User: The target is the PIN domain nuclease of a Longimicrobium toxin-antitoxin system.

Target sequence: MNRVLLDTHTFLWLTLEDGRLSSAARAMIDAEDTRALVSIVSLWEIGIKSGIGKLDLPDDFDSFVAAELRKRAIAILDLELAHVYRVHALPLHHRDPFDRMLVAQSLAEGIPVVGRDRELDAYGVDRRW

Starting minibinder: MSEEEKEQAKRQYEWMERMFENMQRFRKELEEEGLIEEYKEFFDEFFKEFEEFKKAMEELLNQ

Folding the sequences together gives this model.
Amino acid sequence: MNRVLLDTHTFLWLTLEDGRLSSAARAMIDAEDTRALVSIVSLWEIGIKSGIGKLDLPDDFDSFVAAELRKRAIAILDLELAHVYRVHALPLHHRDPFDRMLVAQSLAEGIPVVGRDRELDAYGVDRRW
Amino acid sequence: MSEEEKEQAKRQYEWMERMFENMQRFRKELEEEGLIEEYKEFFDEFFKEFEEFKKAMEELLNQ
């Protein structure tokens, strides 16, 4: 079973059925031997931004997350102290703590990231789009 | 704000607070290891986002 980690935008585009999700990314996520993961940190970012009115969801946050994770069989990648340790070793090219933690989780777990943002390549992640 | 909308906001607040508590626990463990200065900026950024959220939710729940 191959695991892939969705970055925050990829998760949103998938769950909101947004056309910005590439056909290649959709095919990777839907592959029969693949398990899609979303980071707990991405969900936290979504919860924060929806709560302050910077992100519109089609339902309340709790219901939206529960329904979409179940519907698509997406698992949550929890945050571990080992992931936090890894953040320190990252080059400082971005100030976004959510992106930096996602990269740290990807590198610590050895799983690729599905995401459009080429800026992540500077960290040496296996980014697929 | 309807009673259902208040309950939804409270559940979202509790969800965000659990993650905040986990981040505080990680910070405390790093402090005990003498490593906190190396991660301070990272934690400060996360906690800043949570404080903004907390303010917004308190305003919402007081309507």

All structures and outcomes here are computed, with no binder made or measured.

The first step swaps in F46Y and A56S. Binder F46 rests on target V41, W44, P97 and F98, and A56 on target I52. What happens?

Model: The pair is predicted to be severely damaging, so the start remains the running best. Y46 keeps only W44 and F98, while S56 still meets I52. Either new hydroxyl may suit its nonpolar surroundings poorly.

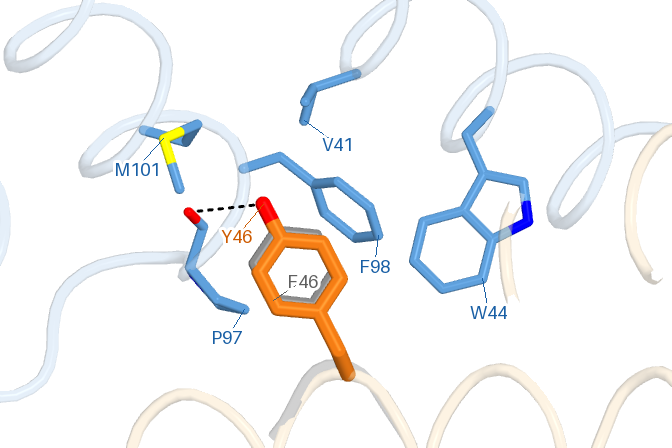
F46Y beside target V41, W44, P97 and F98, with the old side chain gray, the new orange and the target blue. The close-ups each come from a single predicted structure, whose polar contacts are dashed; the text counts only contacts that most of the models share.

User: What about Y39L with M57A? Y39 lies against target V84, Y85 and H88, hydrogen-bonding to Y85's backbone; M57 grazes target G51.

Model: The prediction is heavy damage. L39 reaches only target V87, A57 has no stable contact, and binder L30 and E33 lose target Y85. Shorter side chains may leave this helix poorly supported.

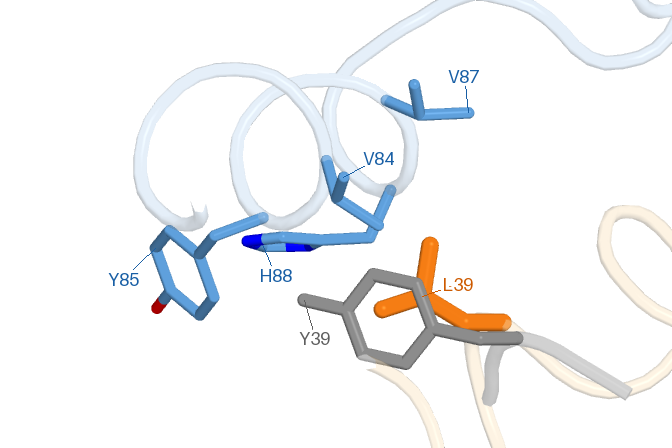
Y39L with target V84, Y85, V87 and H88.

User: And Q8L with Q12M? Q8 hydrogen-bonds to target D60; Q12 bonds to target S50 and G47's backbone and touches F61.

Model: These are predicted to be very damaging, leaving no reliable placement on the target. Neither replacement side chain can donate a hydrogen bond, which may be why.

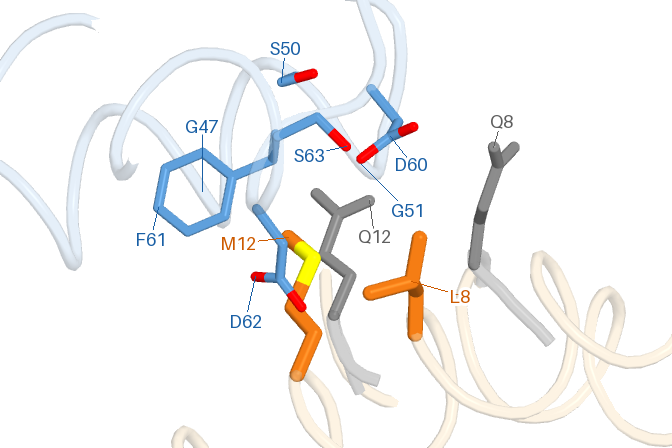
Q8L and Q12M near target G47, S50, D60 and F61.

User: Next come R11Q and M57R. R11 forms salt bridges with target D60 and D62, and M57 brushes target G51.

Model: Serious damage is predicted, and the binding pose becomes uncertain. Glutamine lacks the positive charge that complements those aspartates, though R57 could also contribute.

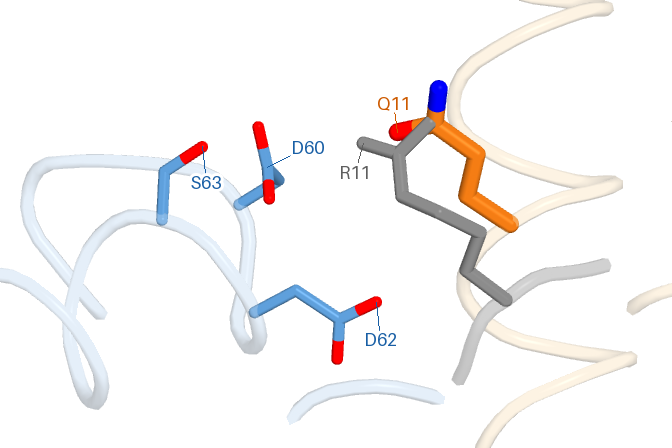
R11Q facing target D60, D62 and S63.

User: How do M23Y, E33D and Y39F fare? M23 skims target L79, E33 hydrogen-bonds to target Y85, and Y39 covers target V84, Y85 and H88.

Model: Together they are predicted to be strongly damaging. Y23 reaches target W44, D33 keeps its bond, and F39 keeps the packing without the bond to Y85's backbone. With so much preserved, the contacts don't explain the drop.

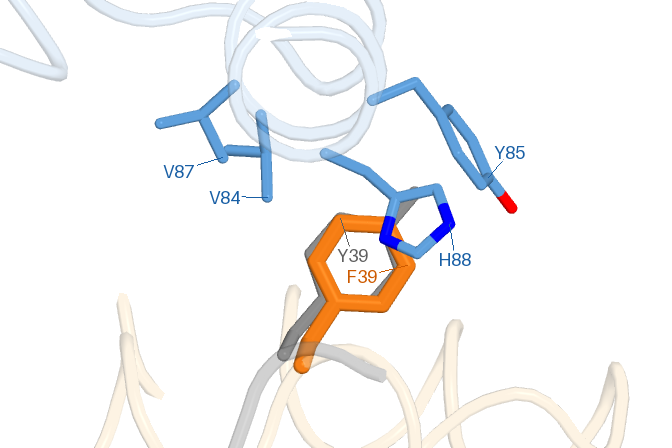
Y39F beside target V84, Y85 and H88.

User: What of M19V, F43T and E52T? M19 sits on target I40 and W44, F43 just reaches target V84, and E52 meets target I52.

Model: This step is predicted to be highly damaging, with no dependable pose. All the replacements are shorter and beta-branched, so they might cost both reach and helix stability.

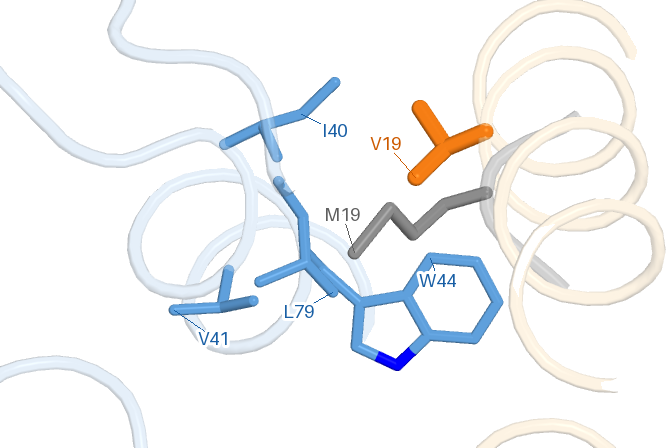
M19V near target I40, V41, W44 and L79.

User: Now E29K and F42E. E29 leans on target L81, and F42 on target V87, P97 and M101.

Model: They are predicted to be severely damaging, and the binder finds no clear position. Putting a carboxylate into a hydrophobic patch is a likely cause, although E29K isn't assessed alone.

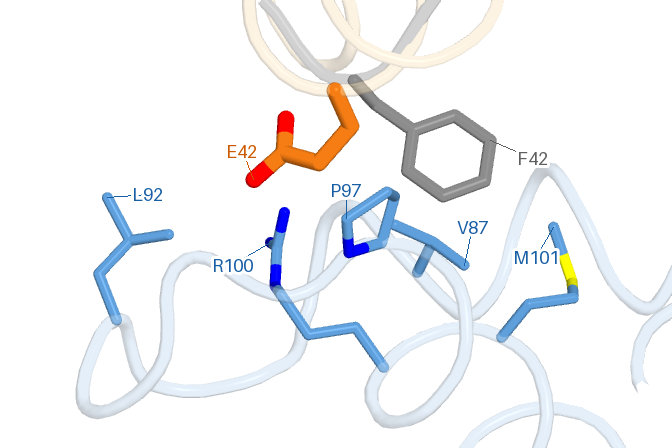
F42E overlaid on the earlier pose, near target V87, P97 and M101.

User: And M16K with F42I? M16 nestles among target W44, G47, I48 and F61, while F42 covers target V87, P97 and M101.

Model: The predicted effect is very damaging, with no trustworthy complex. Lysine would bring charge into a greasy site, and isoleucine may fill less space than the ring.

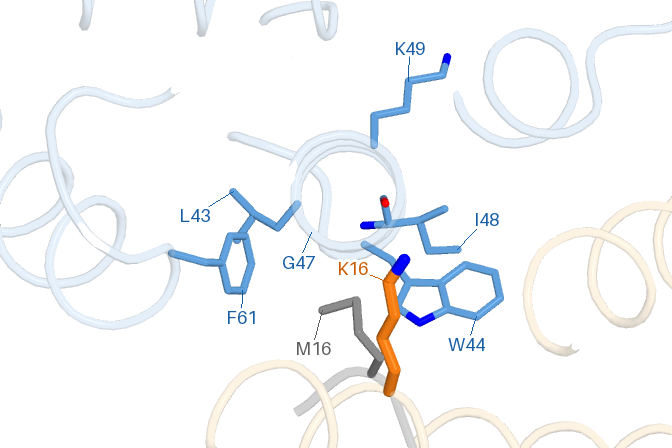
M16K overlaid on the earlier pose, among target W44, G47, I48 and F61.

User: Consider Q12S, E29L and E52V. Q12 bonds to target G47 and S50, E29 touches target L81, and E52 touches target I52.

Model: The trio is predicted to be badly damaging, and the placement is unresolved. Serine may be too short to make glutamine's bonds, but any of the swaps could matter. The start is still the running best.

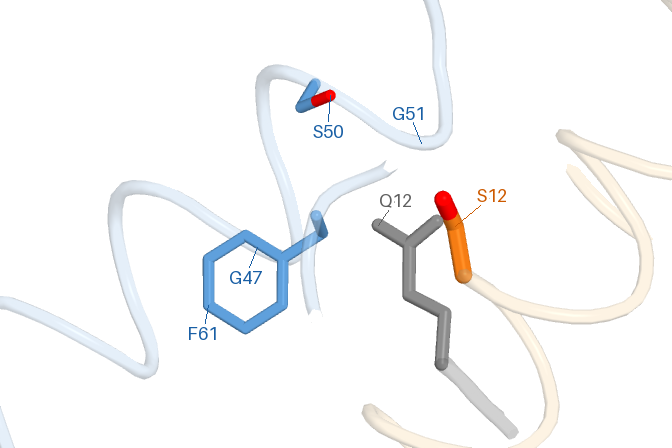
Q12S beside target G47, S50 and F61.

User: What about F20Y and F46V? F20 grazes target W44; F46 contacts target V41, W44, P97 and F98.

Model: This pair is predicted to be advantageous and becomes the running best. Y20 still only brushes W44, V46 keeps W44 and P97, and binder M23 now reaches W44. A compact residue at 46 may let the helices settle around that tryptophan, though the swaps' effects can't be separated.

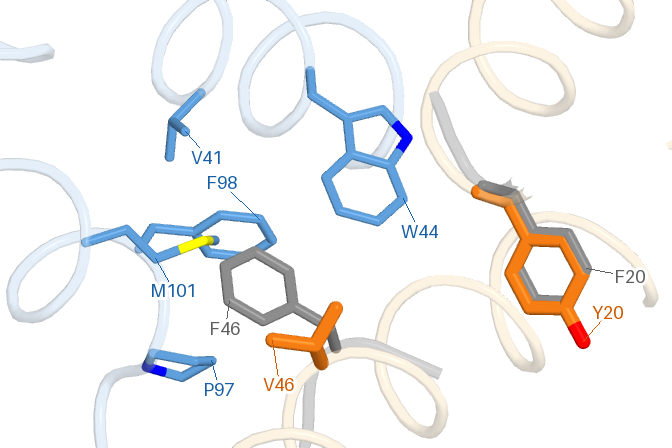
F46V and F20Y with target V41, W44, P97 and F98.

User: From there, Q12H and F26L? Q12 bonds to target G47 and S50, and F26 spreads across target L79, E80, L81 and V84.

Model: The step is predicted to be advantageous, and both swaps carry forward. H12 keeps the bond to G47's backbone and lies against target S50 and F61. L26 retains L79 and L81, while binder Y20 settles onto target W44. Histidine plausibly offers a donor with enough reach, unlike methionine or serine, but L26 may share the credit.

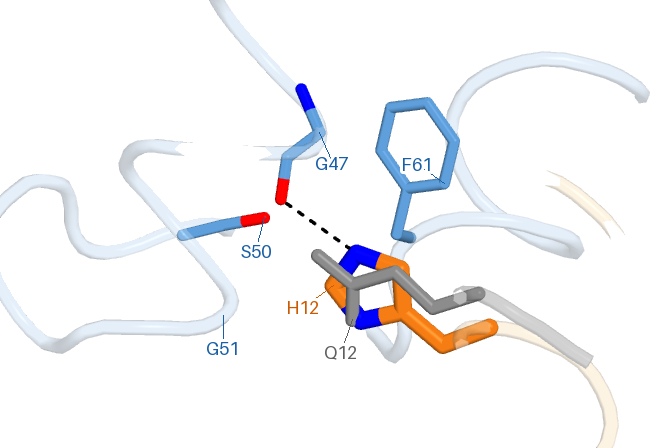
Q12H beside target G47, S50 and F61.

User: Next, L35A and F42W. L35 skims target Y85, and F42 now touches target V41, L79, P97, F98 and M101.

Model: That is predicted to be damaging, so the running best stands. A35 has no lasting contact. W42 gains target V87 and a bond to P97's backbone but loses F98, and binder E49 loses its bond to target W44. The larger ring may displace its neighbors.

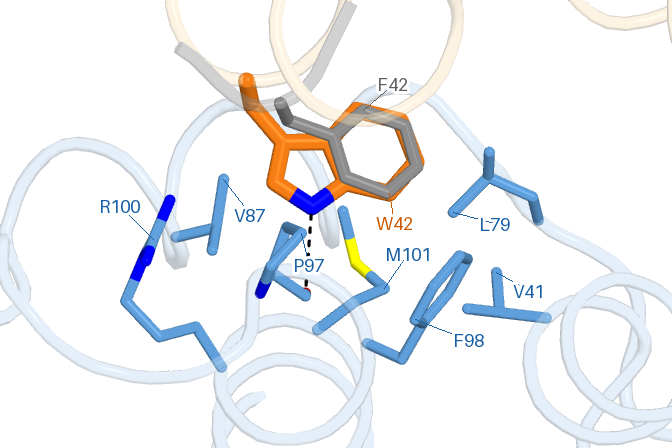
F42W among target V41, L79, V87, P97 and M101.

User: How about W15T, L30V and Y39M? W15 rests on target I40, L43 and F61, L30 on target L81 and Y85, and Y39 on target V84, Y85 and H88.

Model: These are predicted to be advantageous, giving a new running best. T15 hydrogen-bonds to target D62, as does binder H12's backbone. V30 meets target V84, and M39 reaches target V84, V87 and M101. Flexible methionine may fit where leucine and phenylalanine don't, though no swap is isolated.

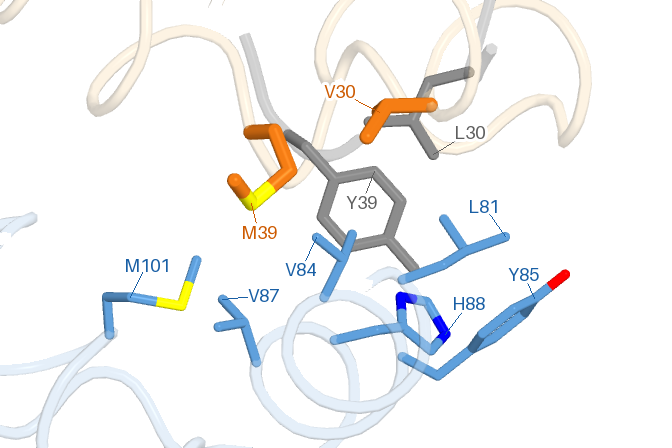
Y39M and L30V with target L81, V84, V87 and M101.

User: And L26E with F53R? L26 now sits on target L79 and V84, and F53 on target I48 and G51.

Model: Severe damage is predicted, with no convincing pose. Both swaps put charge on nonpolar surface, probably losing water without gaining a partner.

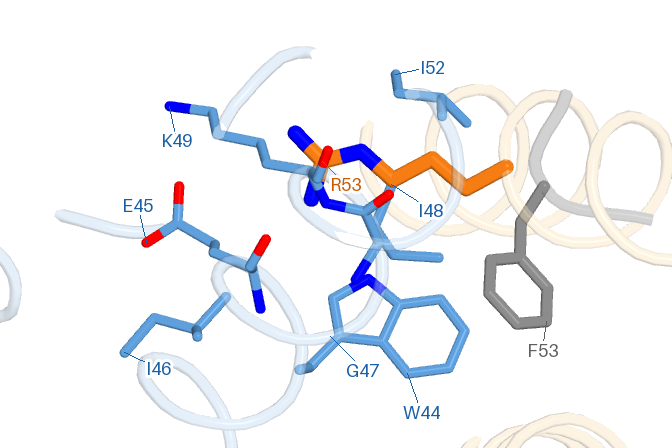
F53R overlaid on the earlier pose, near target I48, K49 and I52.

User: What of K6R and F50W? K6 has no stable target contact, and F50 lies against target W44.

Model: They are predicted to be tolerated, with essentially no change, and aren't carried forward. R6 stays off the target and W50 still meets W44, so each seems to fill the old role.

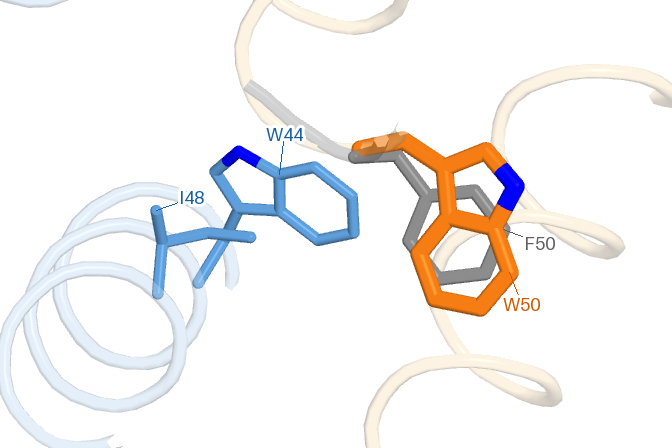
F50W beside target W44 and I48.

User: Then F42Y, V46I and E52R? F42 touches target V41, L79, P97, F98 and M101, V46 touches target W44 and F98, and E52 grazes target I52.

Model: The combination is predicted to be strongly damaging. Y42 bonds to P97's backbone but loses V41, L79 and F98. I46 trades W44 for P97, and R52 approaches the like-charged target K54. Poorer packing and repulsion could both contribute.

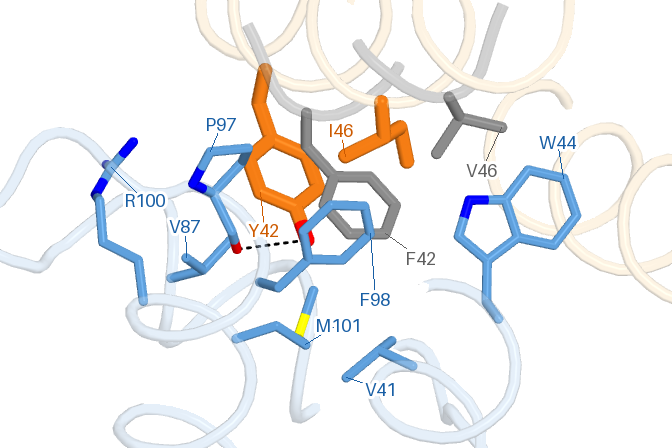
F42Y and V46I near target W44, P97, F98 and M101.

User: Which design is best overall?

Model: The one carrying Q12H, W15T, F20Y, F26L, L30V, Y39M and F46V. It is predicted to be greatly advantageous over the start, with a confidently modelled interface.

Final sequence: MSEEEKEQAKRHYETMERMYENMQRLRKEVEEEGLIEEMKEFFDEVFKEFEEFKKAMEELLNQ

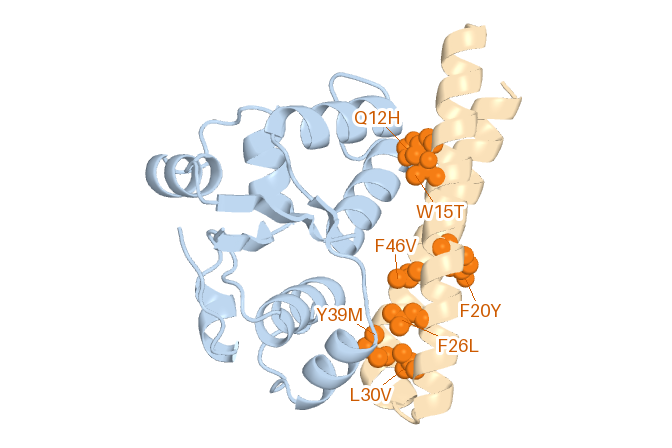
The final complex, with the target pale blue, the binder pale orange and changed side chains as orange spheres.

User: What does this target want from a binder?

Model: The predictions favor a hydrophobic center with polar edges, though swaps always come in groups, so individual preferences are inferences. Binder M16, M19, Y20, M23, V46 and F50 surround target W44, with tryptophan also tolerated at 50, and binder F53 covers target I48. Binder F42 and M39 fill the patch around target M101, and every step replacing F42 fares worse. Modest aliphatic residues at binder 26 and 30 suit target V84.

At the edges, the predictions favor binder Q8, positive R11 and small, polar T15 facing target D60 and D62, with H12 donating to target G47's backbone. Binder E33 and E38 supply hydrogen bonds to target Y85 and H88.

They disfavor charge at binder 16, 26, 42 and 53, tyrosine at 42 or 46, removing the donors at 8 and 12, and positive charge near target K54.